# A two-helix minibinder for an archaeal ParB/Sulfiredoxin domain protein

Target, from Candidatus Hadarchaeia: MEKREMRHFPLWWLVHTKEEREQLKRNIAELGIKEPIKVSKIGGIIVDGNLRYEIARELGIEVSFTYARFDELCYYALRSAKRLLRILNRKVKACLHQL

Starting design, 67 residues: SLRAQLAFVRMLMRAIRILIAVLDAAAGDGDNEEERRRYRRELARLLRRLEKAERKLKKKIRAEEAA

Computed backbone of the complex, before any changes:
Amino acid sequence: MEKREMRHFPLWWLVHTKEEREQLKRNIAELGIKEPIKVSKIGGIIVDGNLRYEIARELGIEVSFTYARFDELCYYALRSAKRLLRILNRKVKACLHQL
Amino acid sequence: SLRAQLAFVRMLMRAIRILIAVLDAAAGDGDNEEERRRYRRELARLLRRLEKAERKLKKKIRAEEAA
């Protein structure tokens, strides 16, 4: 996996709690990252491992990337849509009420 | 401010477009096609509402700047 700048999935931070982030950061600091970050071929978008990627950059730890298999892409796409759709419905509603 | 609201609307629009693109890339997974299409439809509906909001915000901004 090379050359293309990897991009976070949009709004990725909204699905993680501060507590989850701090626990994962402690685990990574002690054990490292053993699984590659999964990327969609479309746009170089990280479909799994967004938080791990950010923590790795913060700590200066190298990570590997791999393209998600099609079955994995289907799983991550549906997971992301499910997680984000509820959040997006609320944010859009709030936006429209301000108009 | 109106420009802050417009920027936020545009951020949501970009996010939804990317999510739709990822769902489209997952097309053809037979067991999940109905669920995928359902989420895509809901996201497209949200996108259309945001496009209307964007147009309203642009109109309001022009009106403020003309005053």
């Amino acid at each position: 996996m090379e050359k293309r700048e990897m991009r976070h999935f949009p709004l990725w931070w909204l699905v993680h709690t501060k507590e989850e982030r701090e626990q994962l950061k402690r685990n990574i600091a002690e054990l490292g990252i053993k699984e590659p970050i999964k990327v969609s071929k479309i746009g170089g978008i990280i479909v799994d491992g967004n938080l791990r990627y950010e923590i790795a950059r913060e700590l200066g730890i190298e990570v590997s990337f791999t393209y998600a298999r099609f079955d994995e892409l289907c799983y991550y796409a549906l997971r992301s849509a499910k997680r984000l759709l509820r959040i997006l419905n609320r944010k859009v509603k709030a936006c429209l009420h301000q108009l | 401010s109106l420009r802050a609201q417009l920027a936020f609307v545009r951020m949501l629009m970009r996010a939804i477009r990317i999510l739709i693109a990822v769902l489209d890339a997952a097309a053809g997974d037979g067991d999940n096609e109905e669920e995928r299409r359902r989420y895509r439809r809901e996201l497209a509906r949200l996108l259309r509402r945001l496009e209307k909001a964007e147009r309203k915000l642009k109109k309001k901004i022009r009106a403020e700047e003309a005053a």

The site is a largely hydrophobic helical surface spanning the target's Phe70 to Leu99, beside a loop containing its Pro10 and Leu11. All structures and outcomes here are computed, not measured. Each variant is compared with the working design, the best so far. Substitutions are in the binder, and the contact partners named are the target's.

## The binder's loop and helices

Q: Binder Asp29, in the loop, touches Phe70 and Cys74; Leu57, in helix 2, touches Leu99. Can I order D29E with L57E without losing binding?

A: No, predicted binding drops sharply, and the model cannot place the binder reliably. Charge beside Leu99 may hurt, but the substitutions are not separated.

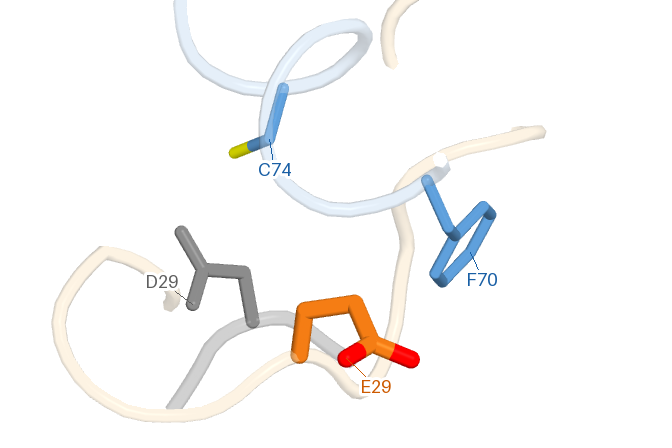
D29E near the target's Phe70 and Cys74, with the old side chain gray, the new one orange and target residues blue. Here and below, any dashes link polar atoms that lie close in one sampled model; the text follows the consensus of the predictions, so the two can differ.

Q: Binder Phe8, in helix 1, rests on Lys91 and Cys95. Which binds more tightly, F8Y or the working design?

A: F8Y is predicted to, and becomes the working design. Tyrosine keeps only Cys95, so contacts do not explain the gain.

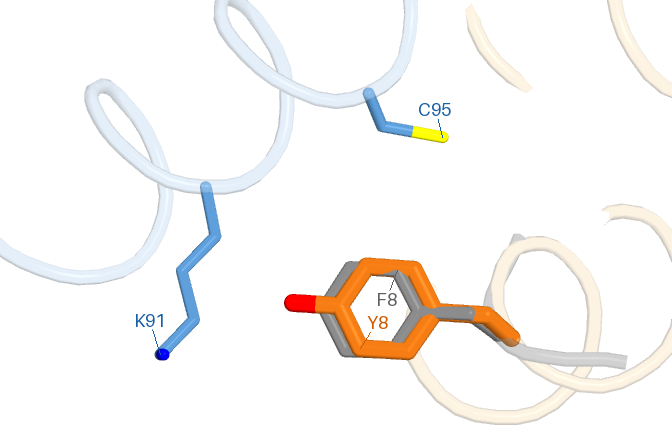
F8Y with the target's Lys91 and Cys95.

Q: Binder Leu43, in helix 2, meets Leu85. How does L43N affect binding?

A: It probably underperforms badly. Asparagine holds no steady contact, suggesting that this greasy spot needs a nonpolar partner.

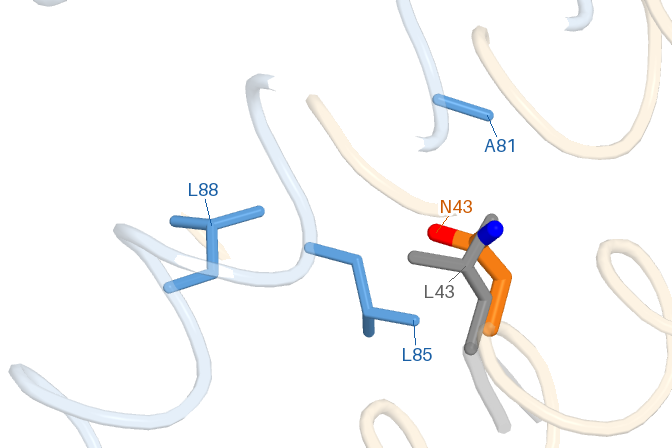
L43N with the target's Ala81, Leu85 and Leu88.

Q: Binder Met11, in helix 1, touches Leu11. Is M11D safe to order?

A: Yes, predicted binding holds steady. Aspartate loses the contact, which appears dispensable.

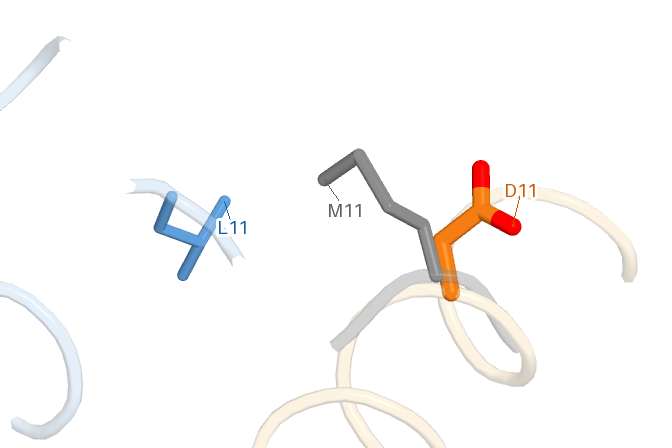
M11D beside the target's Leu11.

## Across the target's helical face and nearby loop

Q: Binder Leu12 touches Lys91, while Ala53 only grazes Leu96 and Leu99. Which binds better, L12W with A53L or the working design?

A: Neither; the predictions look equivalent. Tryptophan spreads over Leu11, Leu88, Lys91, Val92 and Cys95, and leucine reaches Val92, Cys95 and Leu96. Contacts lost elsewhere may offset this.

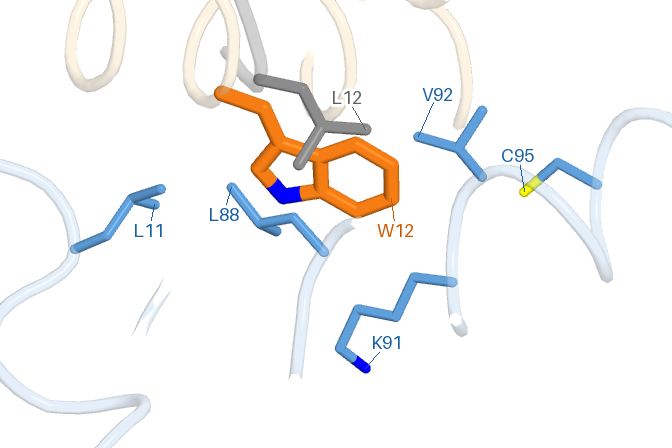
L12W among the target's Leu11, Leu88, Lys91, Val92 and Cys95.

Q: Binder Tyr39 covers Leu78, Ala81, Lys82 and Leu85, and Glu42 touches Leu85. What do Y39E and E42K do together?

A: They probably weaken binding greatly. Lysine still meets Leu85, but glutamate keeps only Leu78 and Lys82. Losing the ring's broad cover is a plausible, unisolated cause.

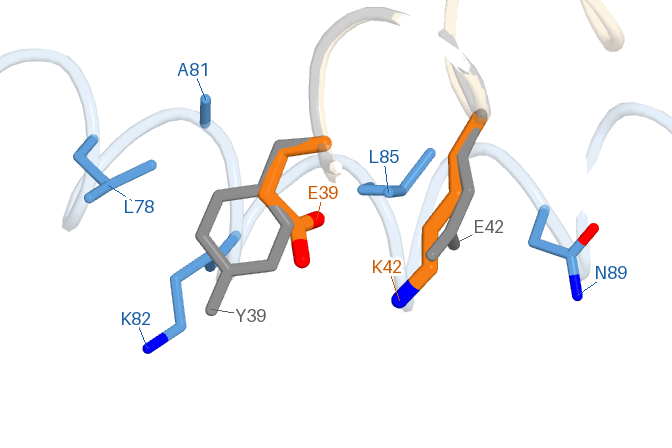
Y39E and E42K with the target's Leu78, Ala81, Lys82, Leu85 and Asn89.

Q: Binder Glu35, early in helix 2, leans on Leu78. Can I order E35D?

A: Yes, binding is expected to hold. The shorter aspartate hardly reaches Leu78, so that contact seems minor.

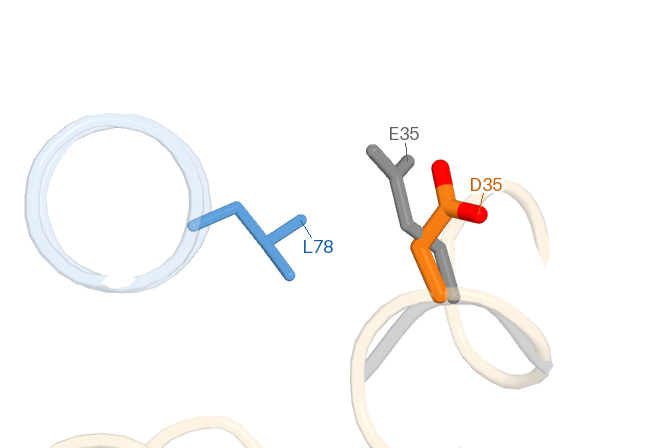
E35D beside the target's Leu78.

Q: Binder Met11 touches Leu11, and Ala26, late in helix 1, touches Cys74. Does M11S with A26V bind more tightly than the working design?

A: The two are predicted to be comparable. Serine lets go of Leu11, again apparently tolerated, while valine adds Ala77.

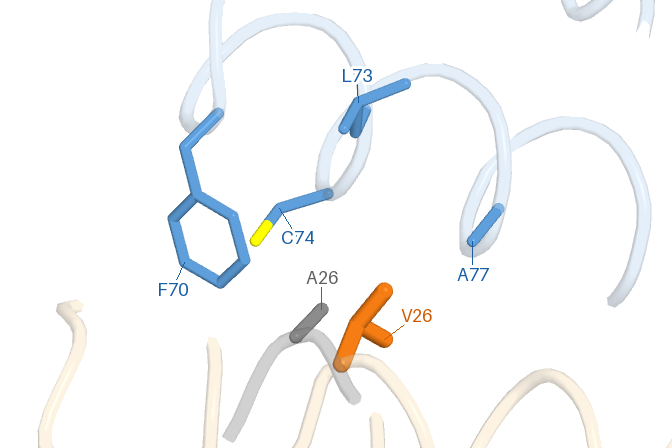
A26V with the target's Phe70, Leu73, Cys74 and Ala77.

Q: Binder Leu19, within helix 1, contacts Phe9, Ser80, Ala81 and Leu84. How does L19P fare?

A: It probably matches the working design. Proline touches just Phe9 and Pro10. It usually disrupts helices, and the contacts leave this tolerance unexplained.

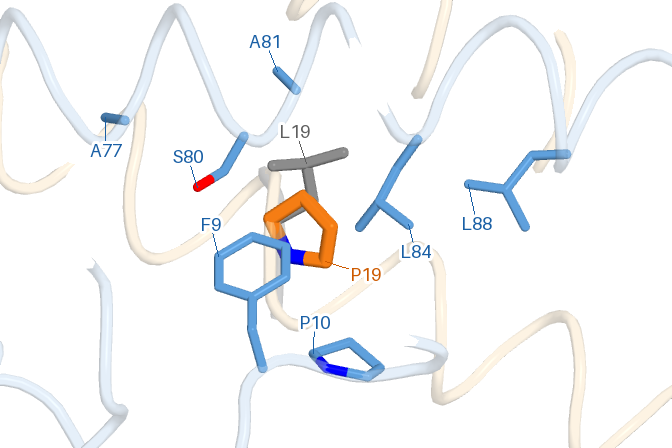
L19P with target residues including Phe9, Pro10, Ala81 and Leu84.

Q: Binder Leu23 sits on Ala77 and Ala81, and Leu43 on Leu85. Can I order L23G with L43Q?

A: No, predicted binding falls steeply, with no dependable complex. Both remove hydrophobic surface, and glutamine may repeat asparagine's problem at 43.

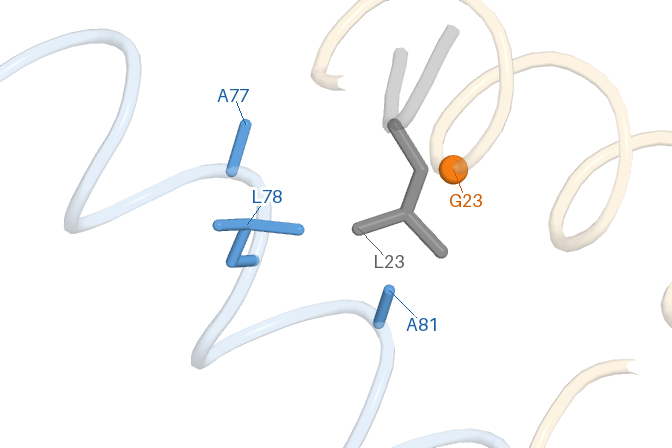
L23G with the target's Ala77, Leu78 and Ala81.

Q: In helix 2, binder Leu46 meets Leu88, Asn89 and Val92, and Leu57 meets Leu99. Which is tighter, L46H with L57Y or the working design?

A: Neither, by prediction. Histidine loses Leu88 but keeps Val92 and hydrogen-bonds to Asn89, perhaps an even trade. Tyrosine retains Leu99.

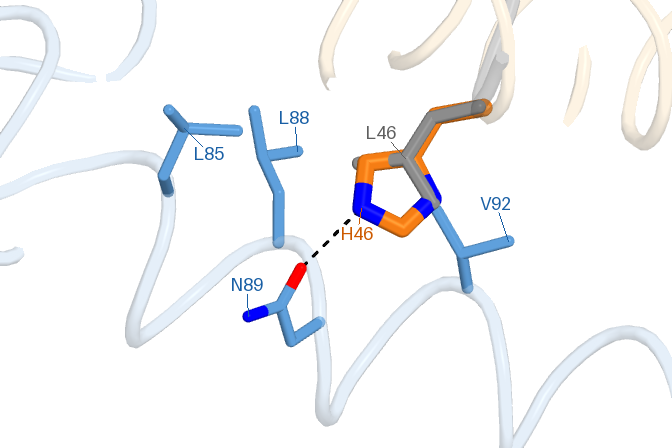
L46H with the target's Leu85, Leu88, Asn89 and Val92.

Q: What does L23E alone do, replacing the binder leucine over Ala77 and Ala81?

A: Modelled binding is far poorer, and the binder's placement becomes uncertain. Two alanines offer a buried charge no compensation, which likely explains it.

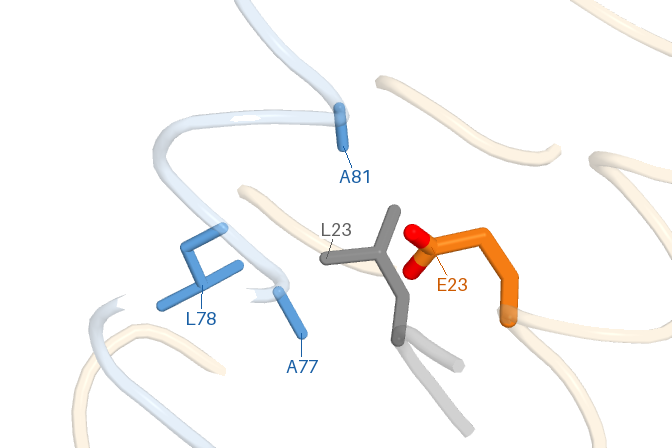
L23E with the target's Ala77, Leu78 and Ala81.

## The target's Pro10 loop, Phe70 patch and Leu85 stretch

Q: Binder Ala15 touches Pro10 and Leu11, and Ala26 touches Cys74. Can I order A15Q with A26F?

A: Yes, predicted binding improves, and this becomes the working design. Glutamine adds Trp13 and a hydrogen bond to Leu11's backbone; phenylalanine spans Phe70, Cys74 and Ala77. Either or both may help by filling space that alanine leaves empty.

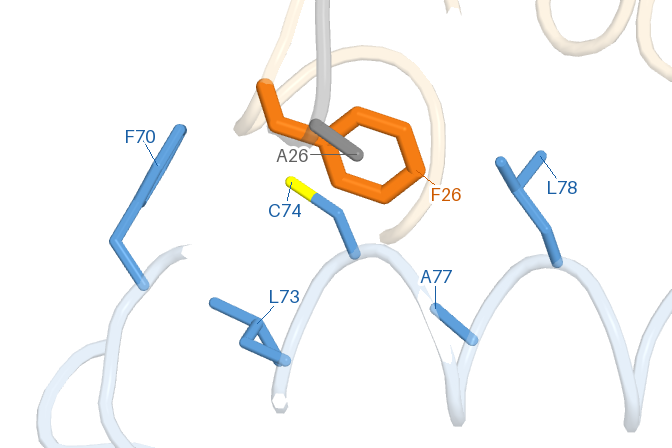
A26F with the target's Phe70, Leu73, Cys74, Ala77 and Leu78.

Q: Binder Gln15 engages Pro10, Leu11 and Trp13, while Glu42 touches Leu85. Which binds better, Q15G with E42F or the working design?

A: The working design, by a wide predicted margin; the variant has no trustworthy placement. Glycine removes the side chain and may loosen helix 1, though phenylalanine could contribute.

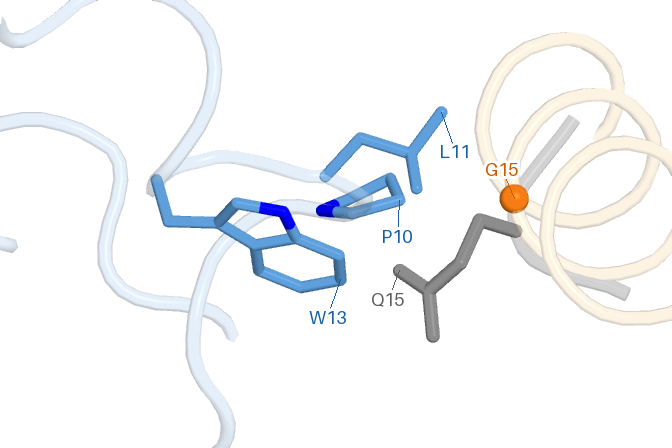
Q15G with the target's Pro10, Leu11 and Trp13.

Q: Binder Leu12 now only brushes Leu11 and Leu88, while Leu46 meets Leu88, Asn89 and Val92. How does L12E with L46I compare?

A: It probably underperforms severely, giving no reliable complex. Charge near the target's leucines seems a likelier cause than the conservative isoleucine, but neither is tested alone.

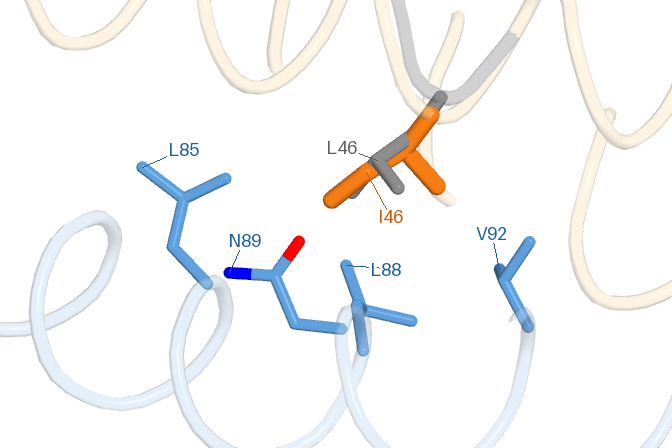
L46I laid onto the earlier design's pose, with the target's Leu85, Leu88, Asn89 and Val92.

Q: Binder Asn32, in the loop, touches Leu78, and Glu42 touches Leu85. Is N32F with E42Y safe to order?

A: Yes, binding should hold in the model. Phenylalanine adds Cys74 and Tyr75, and tyrosine hydrogen-bonds to Asn89. Binder Gln15 loses its hydrogen bond, possibly cancelling these gains.

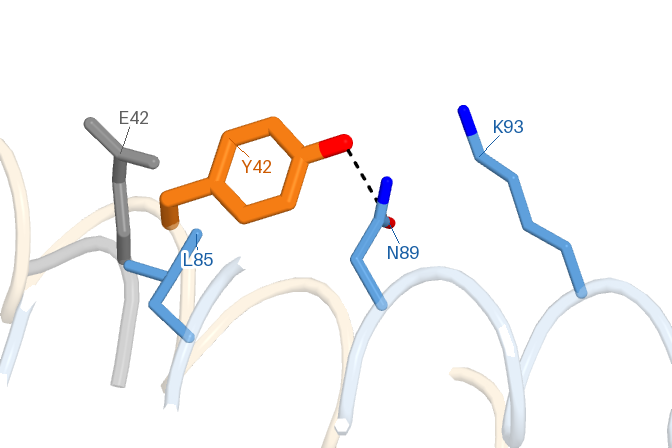
E42Y with the target's Leu85, Asn89 and Lys93.

Q: Binder Val9 grazes Cys95, and Phe26 covers Phe70, Cys74 and Ala77. Which is tighter, V9F with F26K or the working design?

A: The working design is predicted to be much tighter. Phe9 of the binder reaches Cys95 and Leu99, but lysine touches only Leu73 and Cys74. Charge may suit this nonpolar patch poorly, though the effects are entangled.

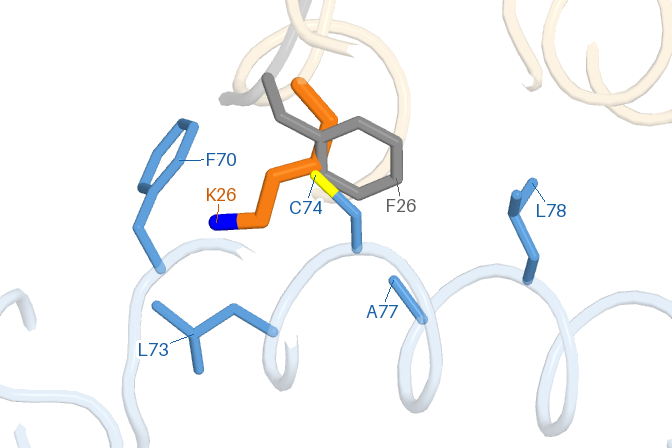
F26K with the target's Phe70, Leu73, Cys74, Ala77 and Leu78.

Q: Binder Ile18, in helix 1, rests on Pro10, and Leu46 on Leu88, Asn89 and Val92. How does I18E with L46V perform?

A: It probably outperforms the working design, and replaces it. Glutamate keeps Pro10 and forms a salt bridge with Arg7, while valine scarcely reaches the target. The charge pair is a plausible reason, unconfirmed without a single substitution.

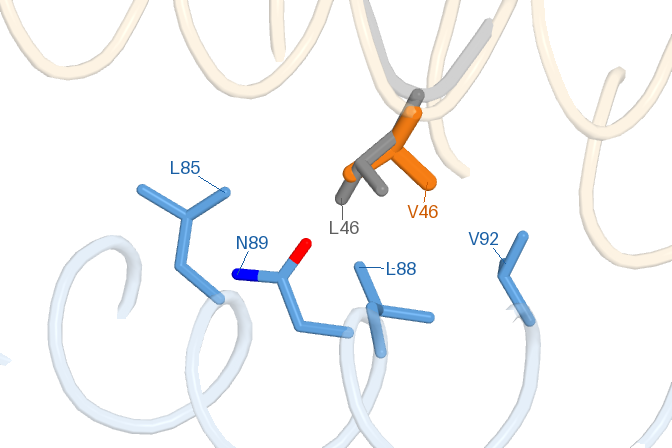
L46V with the target's Leu85, Leu88, Asn89 and Val92.

Q: Binder Glu35 touches Leu78, and Lys56, late in helix 2, touches Leu99. Can I order E35R with K56R?

A: Yes, predicted binding is about unchanged, so the working design stays. Both contacts persist, and Arg56 hydrogen-bonds to Leu96's backbone. Binder Phe26 slips off Phe70 and Cys74, perhaps offsetting that.

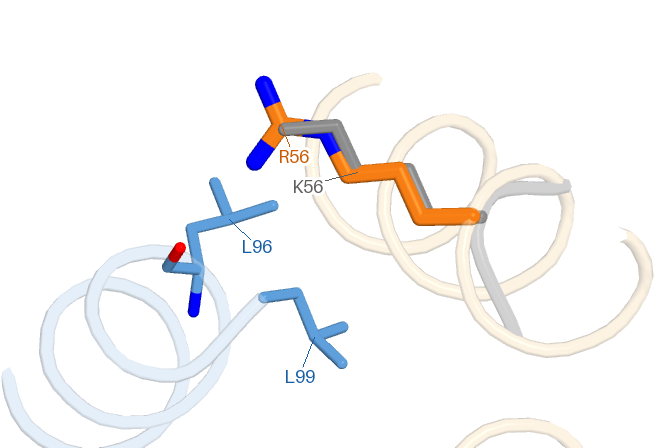
K56R with the target's Leu96 and Leu99.

## The whole interface

The best design carries F8Y, A15Q, I18E, A26F and L46V. It is predicted to bind far better than the start, with a confidently modelled interface.

Final design: SLRAQLAYVRMLMRQIRELIAVLDAFAGDGDNEEERRRYRRELARVLRRLEKAERKLKKKIRAEEAA

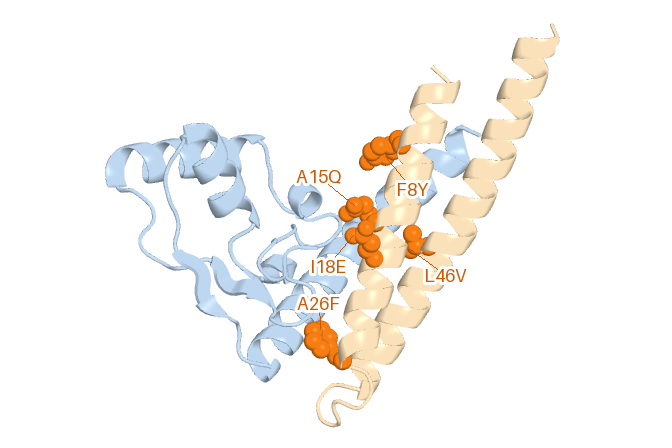
The final complex, with the target pale blue, the binder pale orange and side chains changed from the start as orange spheres.

The predictions favor a hydrophobic center, with binder Leu23 against the target's Ala81 and binder Leu43 against its Leu85. Single substitutions give the clearest warnings here: avoid charge at 23 and a small polar side chain at 43. Binder Tyr39, spanning the target's Leu78 to Leu85, also looks worth keeping.

Around that center, paired substitutions point to an aromatic ring at binder position 26 for the target's Phe70 patch, glutamine at 15 for its Leu11 backbone, and glutamate at 18 for its Arg7. Tyrosine is favored over phenylalanine at 8, for unclear reasons. Binder positions 11 and 35 are forgiving, and 46 accommodates valine or histidine. Glycine at 15 or 23 and charge at 12, 26, 39 or 57 appear only in poorly predicted pairs, so they warrant caution. Extra contacts alone do not guarantee better predicted binding.